# Designing a minibinder against a nucleotidyltransferase

Target nucleotidyltransferase: MAKEWIANLAQDIKQKSHEAAEQYGRSQHQAGIITTQGKPFFAAFVSCLEEDVAEIKRQLQGDVTASETTIQTNGLTEVKLIRSRFPWFDARITHHDPTIILDYAKGLGVAGDPAIDRKSRHFAFQVTDDDALYLQDAFDDNPKRFHQPEDLARHILQILFEL

Starting minibinder: SERIEKAVRKITAFMETNILVSKASGSKETPEEQSAFFARVAEDLMEKYGYSEEERAEIRRRAKEAEQELLRKYLG

Predicted structure:
């Protein structure tokens, strides 16, 4: 006859092992979604940035001192946004799975040295229980969720252009 | 030390997701490149919230311990 406390211990070990395997499987599934969907998300985001920058340039159209906002893509993982007039900024946005990283400096009324105030934001990919991809600021205590590339593009341009 | 615990949890969650995604995607990053990226993430978090040098040293130490534990857990 098997001792009852040993049978109970064995059952508990089996159940906890099963639960751990299920959690690992869910984590691997979510990582697969990020791997598959992250690049298309970034590509769509860059397209949204290009459209929004083009519209900003049209709205700021002027004489020979006209809008100096430029967007430059580099491969499939990097875009730069540079503005040489007030409000000044120099931004580099990269896709480094599982994140989109914004590295930037901006002139908030301080002449001469935007490099002194370089900042970064890390937008980490997350997956809901329903397999929906979104981004949120990895370090914010109460982060917004960005489910759509156009919402992230707007958010980043607001960071760069807002006074 | 609740501030330190919170920071370490955020960094650890970030590293865990990165390790799992790297494994799933067959990442080209070397272990050294990955470790340098995690160190950068920790520095960026600490810069955002402003920590003393003693707090930064402790966060770096615990983040490194967490990195090694995660690598053992998923890479083996």
């Amino acid at each position: 006859m098997a001792k009852e406390w040993i049978a109970n211990l064995a059952q508990d070990i089996k159940q906890k092992s099963h639960e751990a395997a299920e959690q690992y499987g869910r984590s691997q599934h979510q990582a697969g979604i990020i791997t598959t969907q992250g690049k298309p998300f970034f590509a769509a985001f860059v397209s949204c940035l290009e459209e929004d920058v083009a519209e900003i340039k049209r709205q700021l159209q002027g004489d020979v001192t006209a809008s100096e906002t430029t967007i430059q893509t580099n491969g499939l993982t990097e875009v730069k946004l540079i503005r040489s007039r007030f409000p000044w900024f120099d931004a580099r946005i990269t896709h480094h799975d599982p994140t989109i990283i914004l590295d930037y400096a901006k002139g908030l009324g301080v002449a001469g040295d935007p490099a002194i105030d370089r900042k970064s934001r890390h937008f980490a990919f997350q997956v809901t229980d329903d397999d929906a991809l979104y981004l949120q600021d990895a370090f914010d205590d109460n982060p917004k969720r960005f489910h759509q590339p156009e919402d992230l593009a707007r958010h980043i341009l607001q960071i760069l252009f807002e006074l | 030390s609740e501030r330190i615990e919170k920071a370490v949890r955020k960094i650890t969650a970030f590293m865990e997701t990165n390790i799992l995604v790297s494994k799933a995607s067959g990442s080209k990053e070397t272990p050294e490149e990955q470790s340098a990226f995690f160190a950068r993430v920790a520095e960026d978090l600490m810069e955002k919230y402003g920590y003393s040098e003693e707090e930064r040293a402790e966060i770096r130490r615990r983040a490194k311990e967490a990195e090694q534990e995660l690598l053992r857990k998923y890479l083996g």

Every structure and outcome here reflects a computational prediction of the interface, not a laboratory result.

## Helix 2 and the target's F139 loop

Step 1 was A24D+V41E+L45I, with far weaker predicted binding than the starting design, which remained the current lead. Binder V41 had rested against target F139, whereas E41 hydrogen-bonded to target H122, plausibly a poor trade of nonpolar contact for charge. I45 still touched target F139, and D24 exchanged contact with target A31 for a hydrogen bond to target T35.

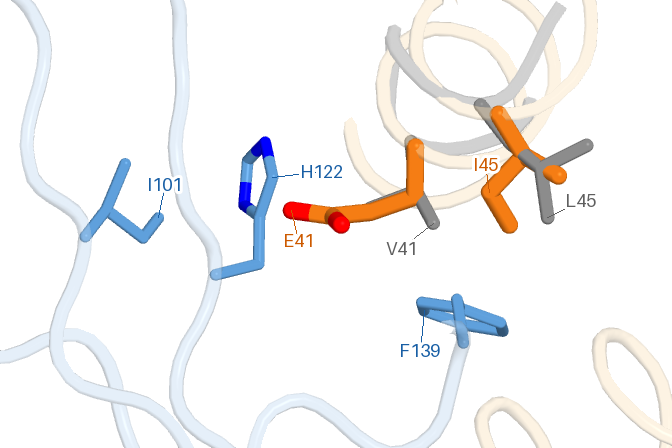
V41E and L45I near target I101, H122 and F139, with old side chains gray, new ones orange and target residues blue. The close-ups each come from a single predicted structure, whose polar contacts are dashed; a bond that most other predictions lack is treated as absent in the text.

Step 2 evaluated S22A+K48Q+Y49H, which was predicted to bind more strongly and became the current lead. Binder K48 had formed a salt bridge with target D137 but sat near the positive target R121. Neutral Q48 lay against target R121 and F139, so relieving repulsion may have outweighed losing the bridge. H49 kept the tyrosine's hydrogen bond to the backbone of target F139, and position 22 stayed off the interface.

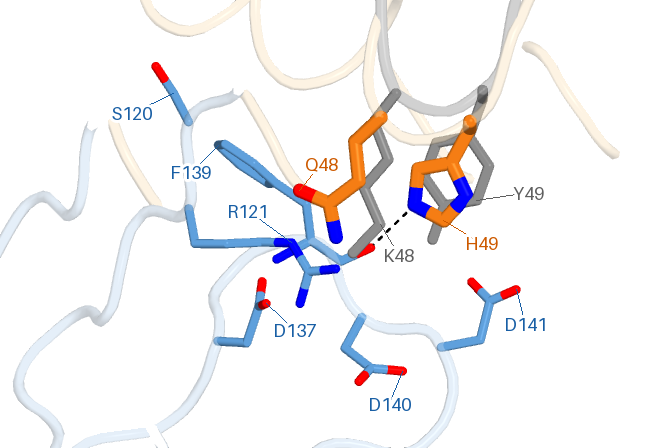
K48Q and Y49H near target R121, D137 and F139.

## Helix 1 and the neighbouring helix 2 contacts

With L20Q+R40N+V41N in step 3, the modelled binder held the target less tightly than the current lead. Q20 only grazed target S27, where leucine had packed. N40 lost the arginine's salt bridge to target D103, and N41 shifted from target F139 to H122. Any of these losses could have mattered.

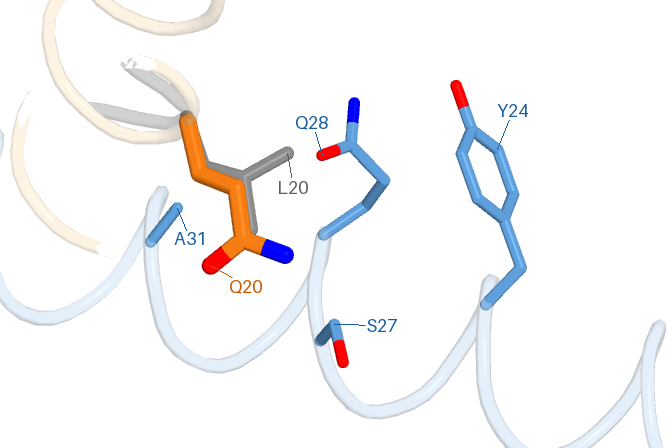
L20Q near target S27 and A31.

Following I11L+T17R+E47K in step 4, the target was predicted to be bound better, and this became the current lead. L11 reached target F139, which isoleucine had not. Binder T17 had touched only target P98; the longer R17 added contact with target I34 and hydrogen bonds to target Q126 and the F125 backbone. K47, replacing an unengaged glutamate, formed a salt bridge with target D117 and bonded to the backbone of target R118. Each edit added contacts, so none earned sole credit.

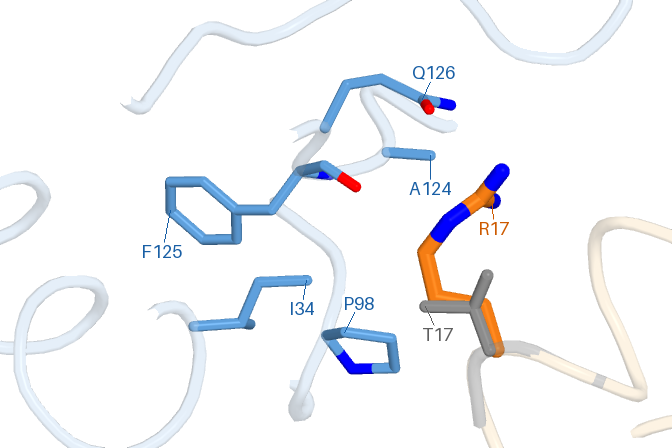
T17R near target I34, P98, F125 and Q126.

In step 5, K10F+F14Y+F37G greatly reduced predicted target engagement. F10 touched target A138 and F139 but could not reproduce the lysine's salt bridge to target D141 or its bond to the F139 backbone. Y14 lost the phenylalanine's contacts with target H122, A138 and F139. Glycine at 37 removed the ring that had covered target H96 and I101.

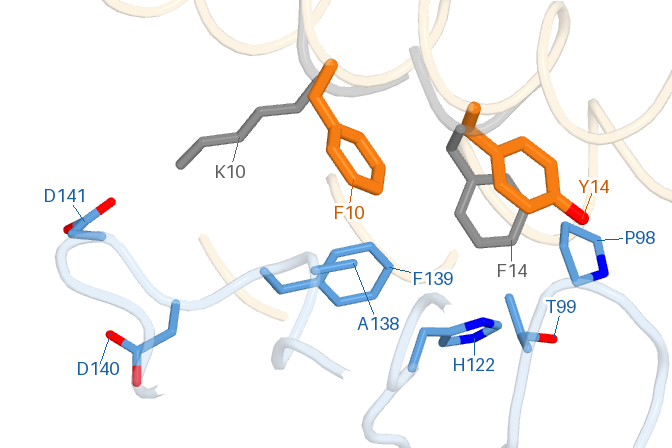
K10F and F14Y near target T99, H122, F139 and D141.

Step 6, K10G+R17I+Y74W, was far weaker than the current lead in the prediction. G10 gave up the lysine's polar contacts, and I17 touched target A31 and I34 but could not replace the arginine's hydrogen bonds. W74, on helix 3, kept contact with target Y24 and added S27, evidently too little to compensate.

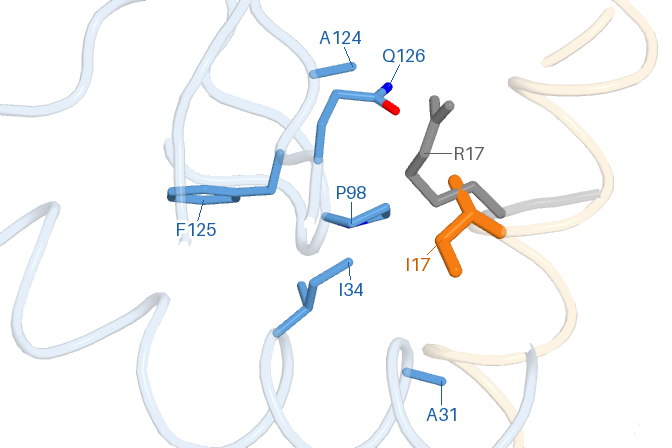
R17I near target A31, I34, F125 and Q126.

Step 7 tested R17T+F38W+K47E, and predicted binding fell below that of the current lead. T17 retreated to target P98 alone, E47 lost target D117 and R118, and position 38 made no lasting contact with either side chain. Binder L11 was still present, suggesting that one or both basic residues had contributed in step 4.

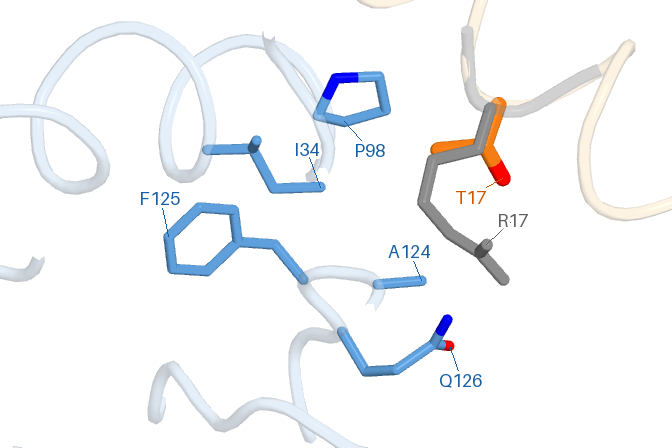
R17T near target I34, P98, F125 and Q126.

With L20Y+R40S+L45A in step 8, the modelled binder held on about as tightly, and the current lead was kept. Y20 lay against target S27 and A31, which leucine now only brushed, and hydrogen-bonded to target Q30. A45 still touched target F139, and binder R40 had already disengaged. Losses elsewhere, including binder K10's backbone bond, may have offset the gains.

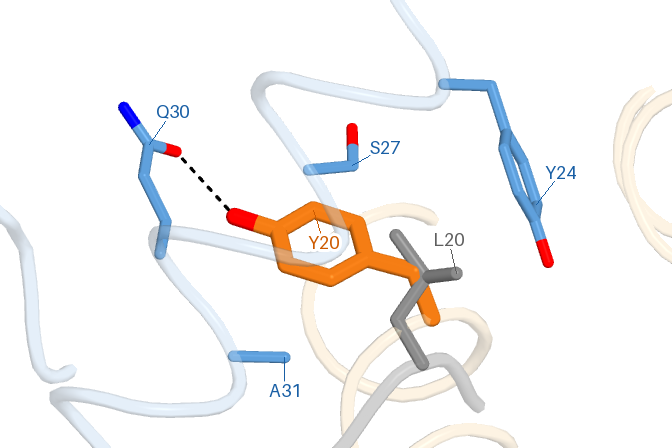
L20Y near target S27, Q30 and A31.

## The target's strands and adjoining loops

Following K6Y+F37M+V41L in step 9, the target was expected to be bound far worse. Y6 bonded to target D141 and the F139 backbone, but binder K10 lost those same partners, suggesting competition. Flexible M37 scarcely reached target H96 and lost I101, both previously covered by the flat ring. L41 kept target F139 and added H122.

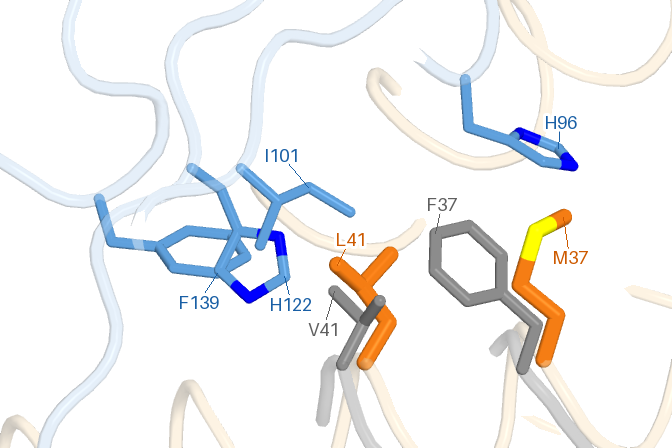
V41L and F37M near target H96, I101, H122 and F139.

In step 10, V41I+D44E+H49R reduced predicted engagement. I41 added contact with target H122, E44 kept the hydrogen bond to that histidine but left target S120, and R49 retained the bond to the target F139 backbone. Binder K10 again lost its polar contacts, so the larger side chains may have disturbed the fit nearby.

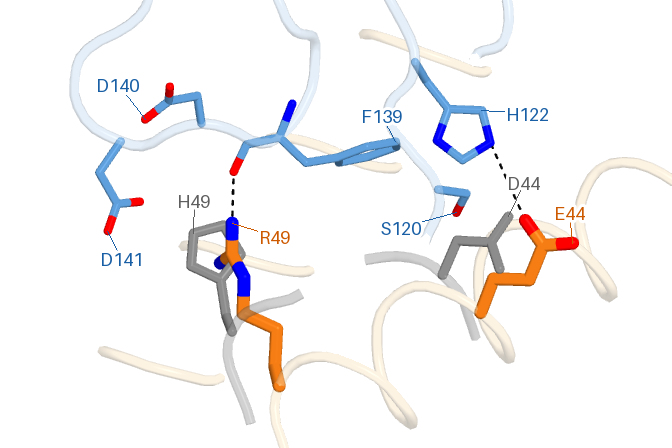
H49R and D44E near target S120, H122 and F139.

Step 11, S1G+A24D+R40K, was computed to be roughly equivalent to the current lead, which stayed in place. D24 kept target A31 and added a hydrogen bond to target T35. K40 only skimmed target D103 and S120, and position 1 remained uninvolved. This tolerance of D24 pointed to V41E or L45I as the likelier problem in step 1, although the background differed.

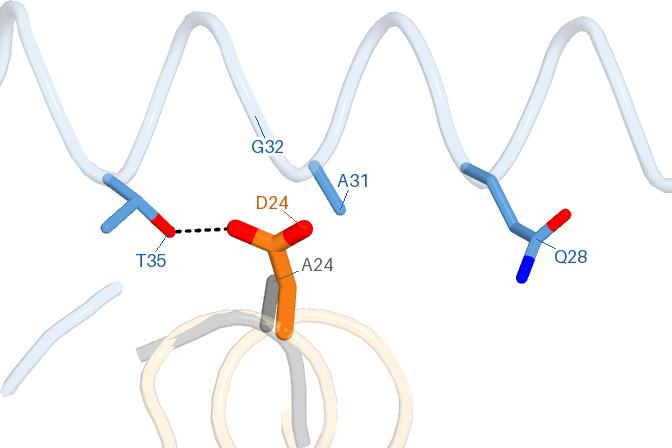
A24D near target A31 and T35.

Step 12 evaluated F14H+E29D+R40N, which was predicted to bind more weakly. The smaller, more polar H14 kept target T99, A138 and F139 but lost H122. D29 gave up a marginal contact with target H96, and position 40 stayed unengaged. Binder R17 also lost its bond to target Q126, and binder K47 its salt bridge.

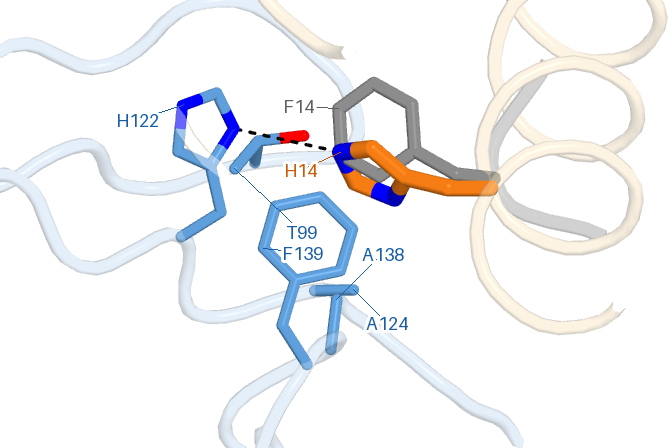
F14H near target T99, H122, A138 and F139.

With E29L+D44P+L45R in step 13, modelled binding was far weaker, and the binder could not be placed reliably. No new contacts could therefore be read. Proline may have distorted helix 2 while removing D44's bond to target H122, and arginine introduced charge where leucine had met target F139.

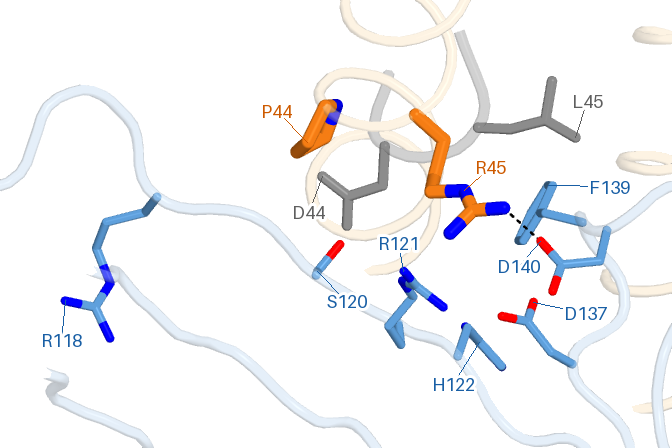
L45R and D44P near target S120, H122 and F139.

## Beside target A31, H96 and H122

Following A24E+F37Y+Y51M in step 14, the target was predicted to be bound better, and this became the current lead. E24 touched target A31 as alanine had, Y37 kept an aromatic ring against target H96 and I101, and position 51 stayed clear of the target. These unchanged contacts did not explain the gain.

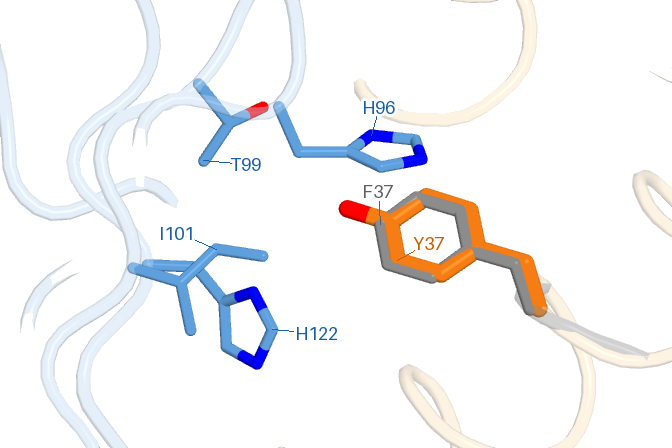
F37Y near target H96 and I101.

In step 15, E24F+D44V+Q48A sharply reduced predicted engagement and left no dependable binding arrangement. Valine could not supply D44's hydrogen bond to target H122 and is a mediocre helix former. F24 added bulk beside target A31, while A48 removed a side chain making only light contacts. The cause could not be singled out.

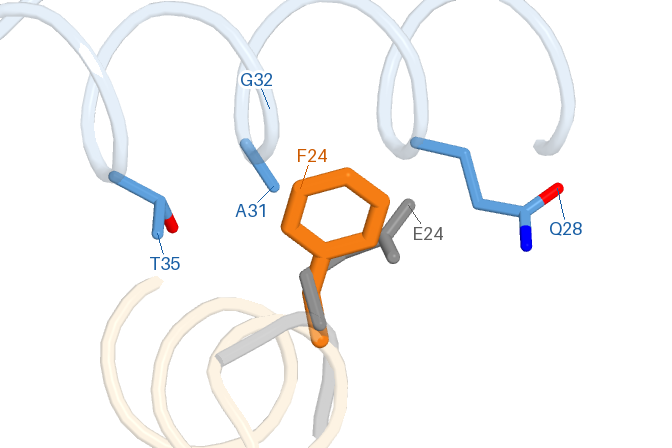
E24F near target A31 and T35, with the variant laid onto the earlier design's pose.

Step 16, F14Y+Y37D+D44K, was far weaker than the current lead in the prediction. Y14 kept target H122 and F139 but lost A138. D37 left target H96 and I101 uncovered, and K44 lost the aspartate's bond to target H122. Binder K47 and H49 also lost their bonds to the target backbone.

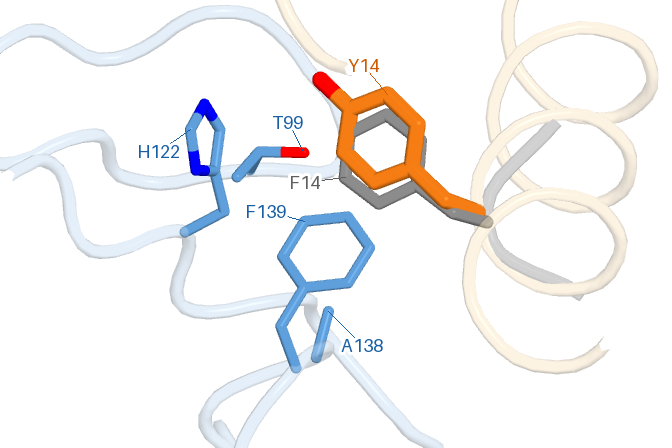
F14Y near target H122, A138 and F139.

## What the target wants from a binder

The best design came from step 14 and carried the edits of steps 2, 4 and 14. Its interface was confidently modelled, and its predicted binding was far better than the start's.

Final minibinder: SERIEKAVRKLTAFMERNILVAKESGSKETPEEQSAYFARVAEDLMKQHGMSEEERAEIRRRAKEAEQELLRKYLG

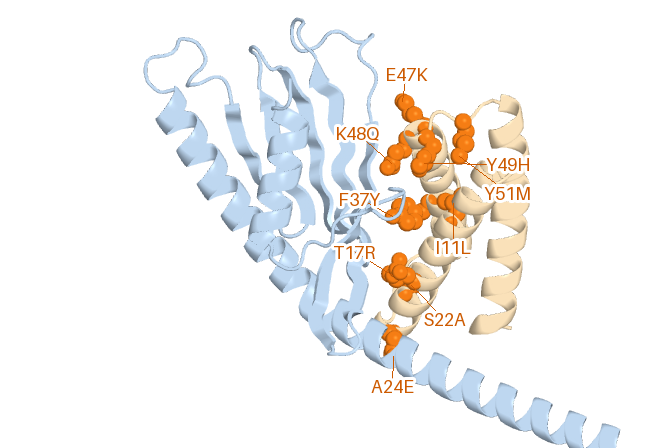
The final complex, with the target pale blue, the binder pale orange and side chains that differ from the start as orange spheres.

Because edits came in groups, preferences at single positions remain inferences. The predictions favor surrounding target F139 with nonpolar binder side chains (L11, F14, V41 and L45), while binder K10 and H49 hydrogen-bond to its backbone. They also favor an aromatic ring at binder position 37, over target H96 and I101, and retain binder V21 against target A31, I34 and P98.

Around these contacts, the predictions favor well-placed polar groups on the binder: K10 toward target D141, R17 toward target F125 and Q126, a short D44 at target H122, K47 toward target D117, and neutral Q48 beside target R121. Binder positions 20, 24 and 40 tolerated some variation.

The predictions argue against removing the ring at binder position 37, putting charge at 41 or 45, or placing proline in helix 2. Every variant that replaced binder K10, F14, R17, V41 or D44 was predicted to bind less well, even when the replacement was chemically conservative.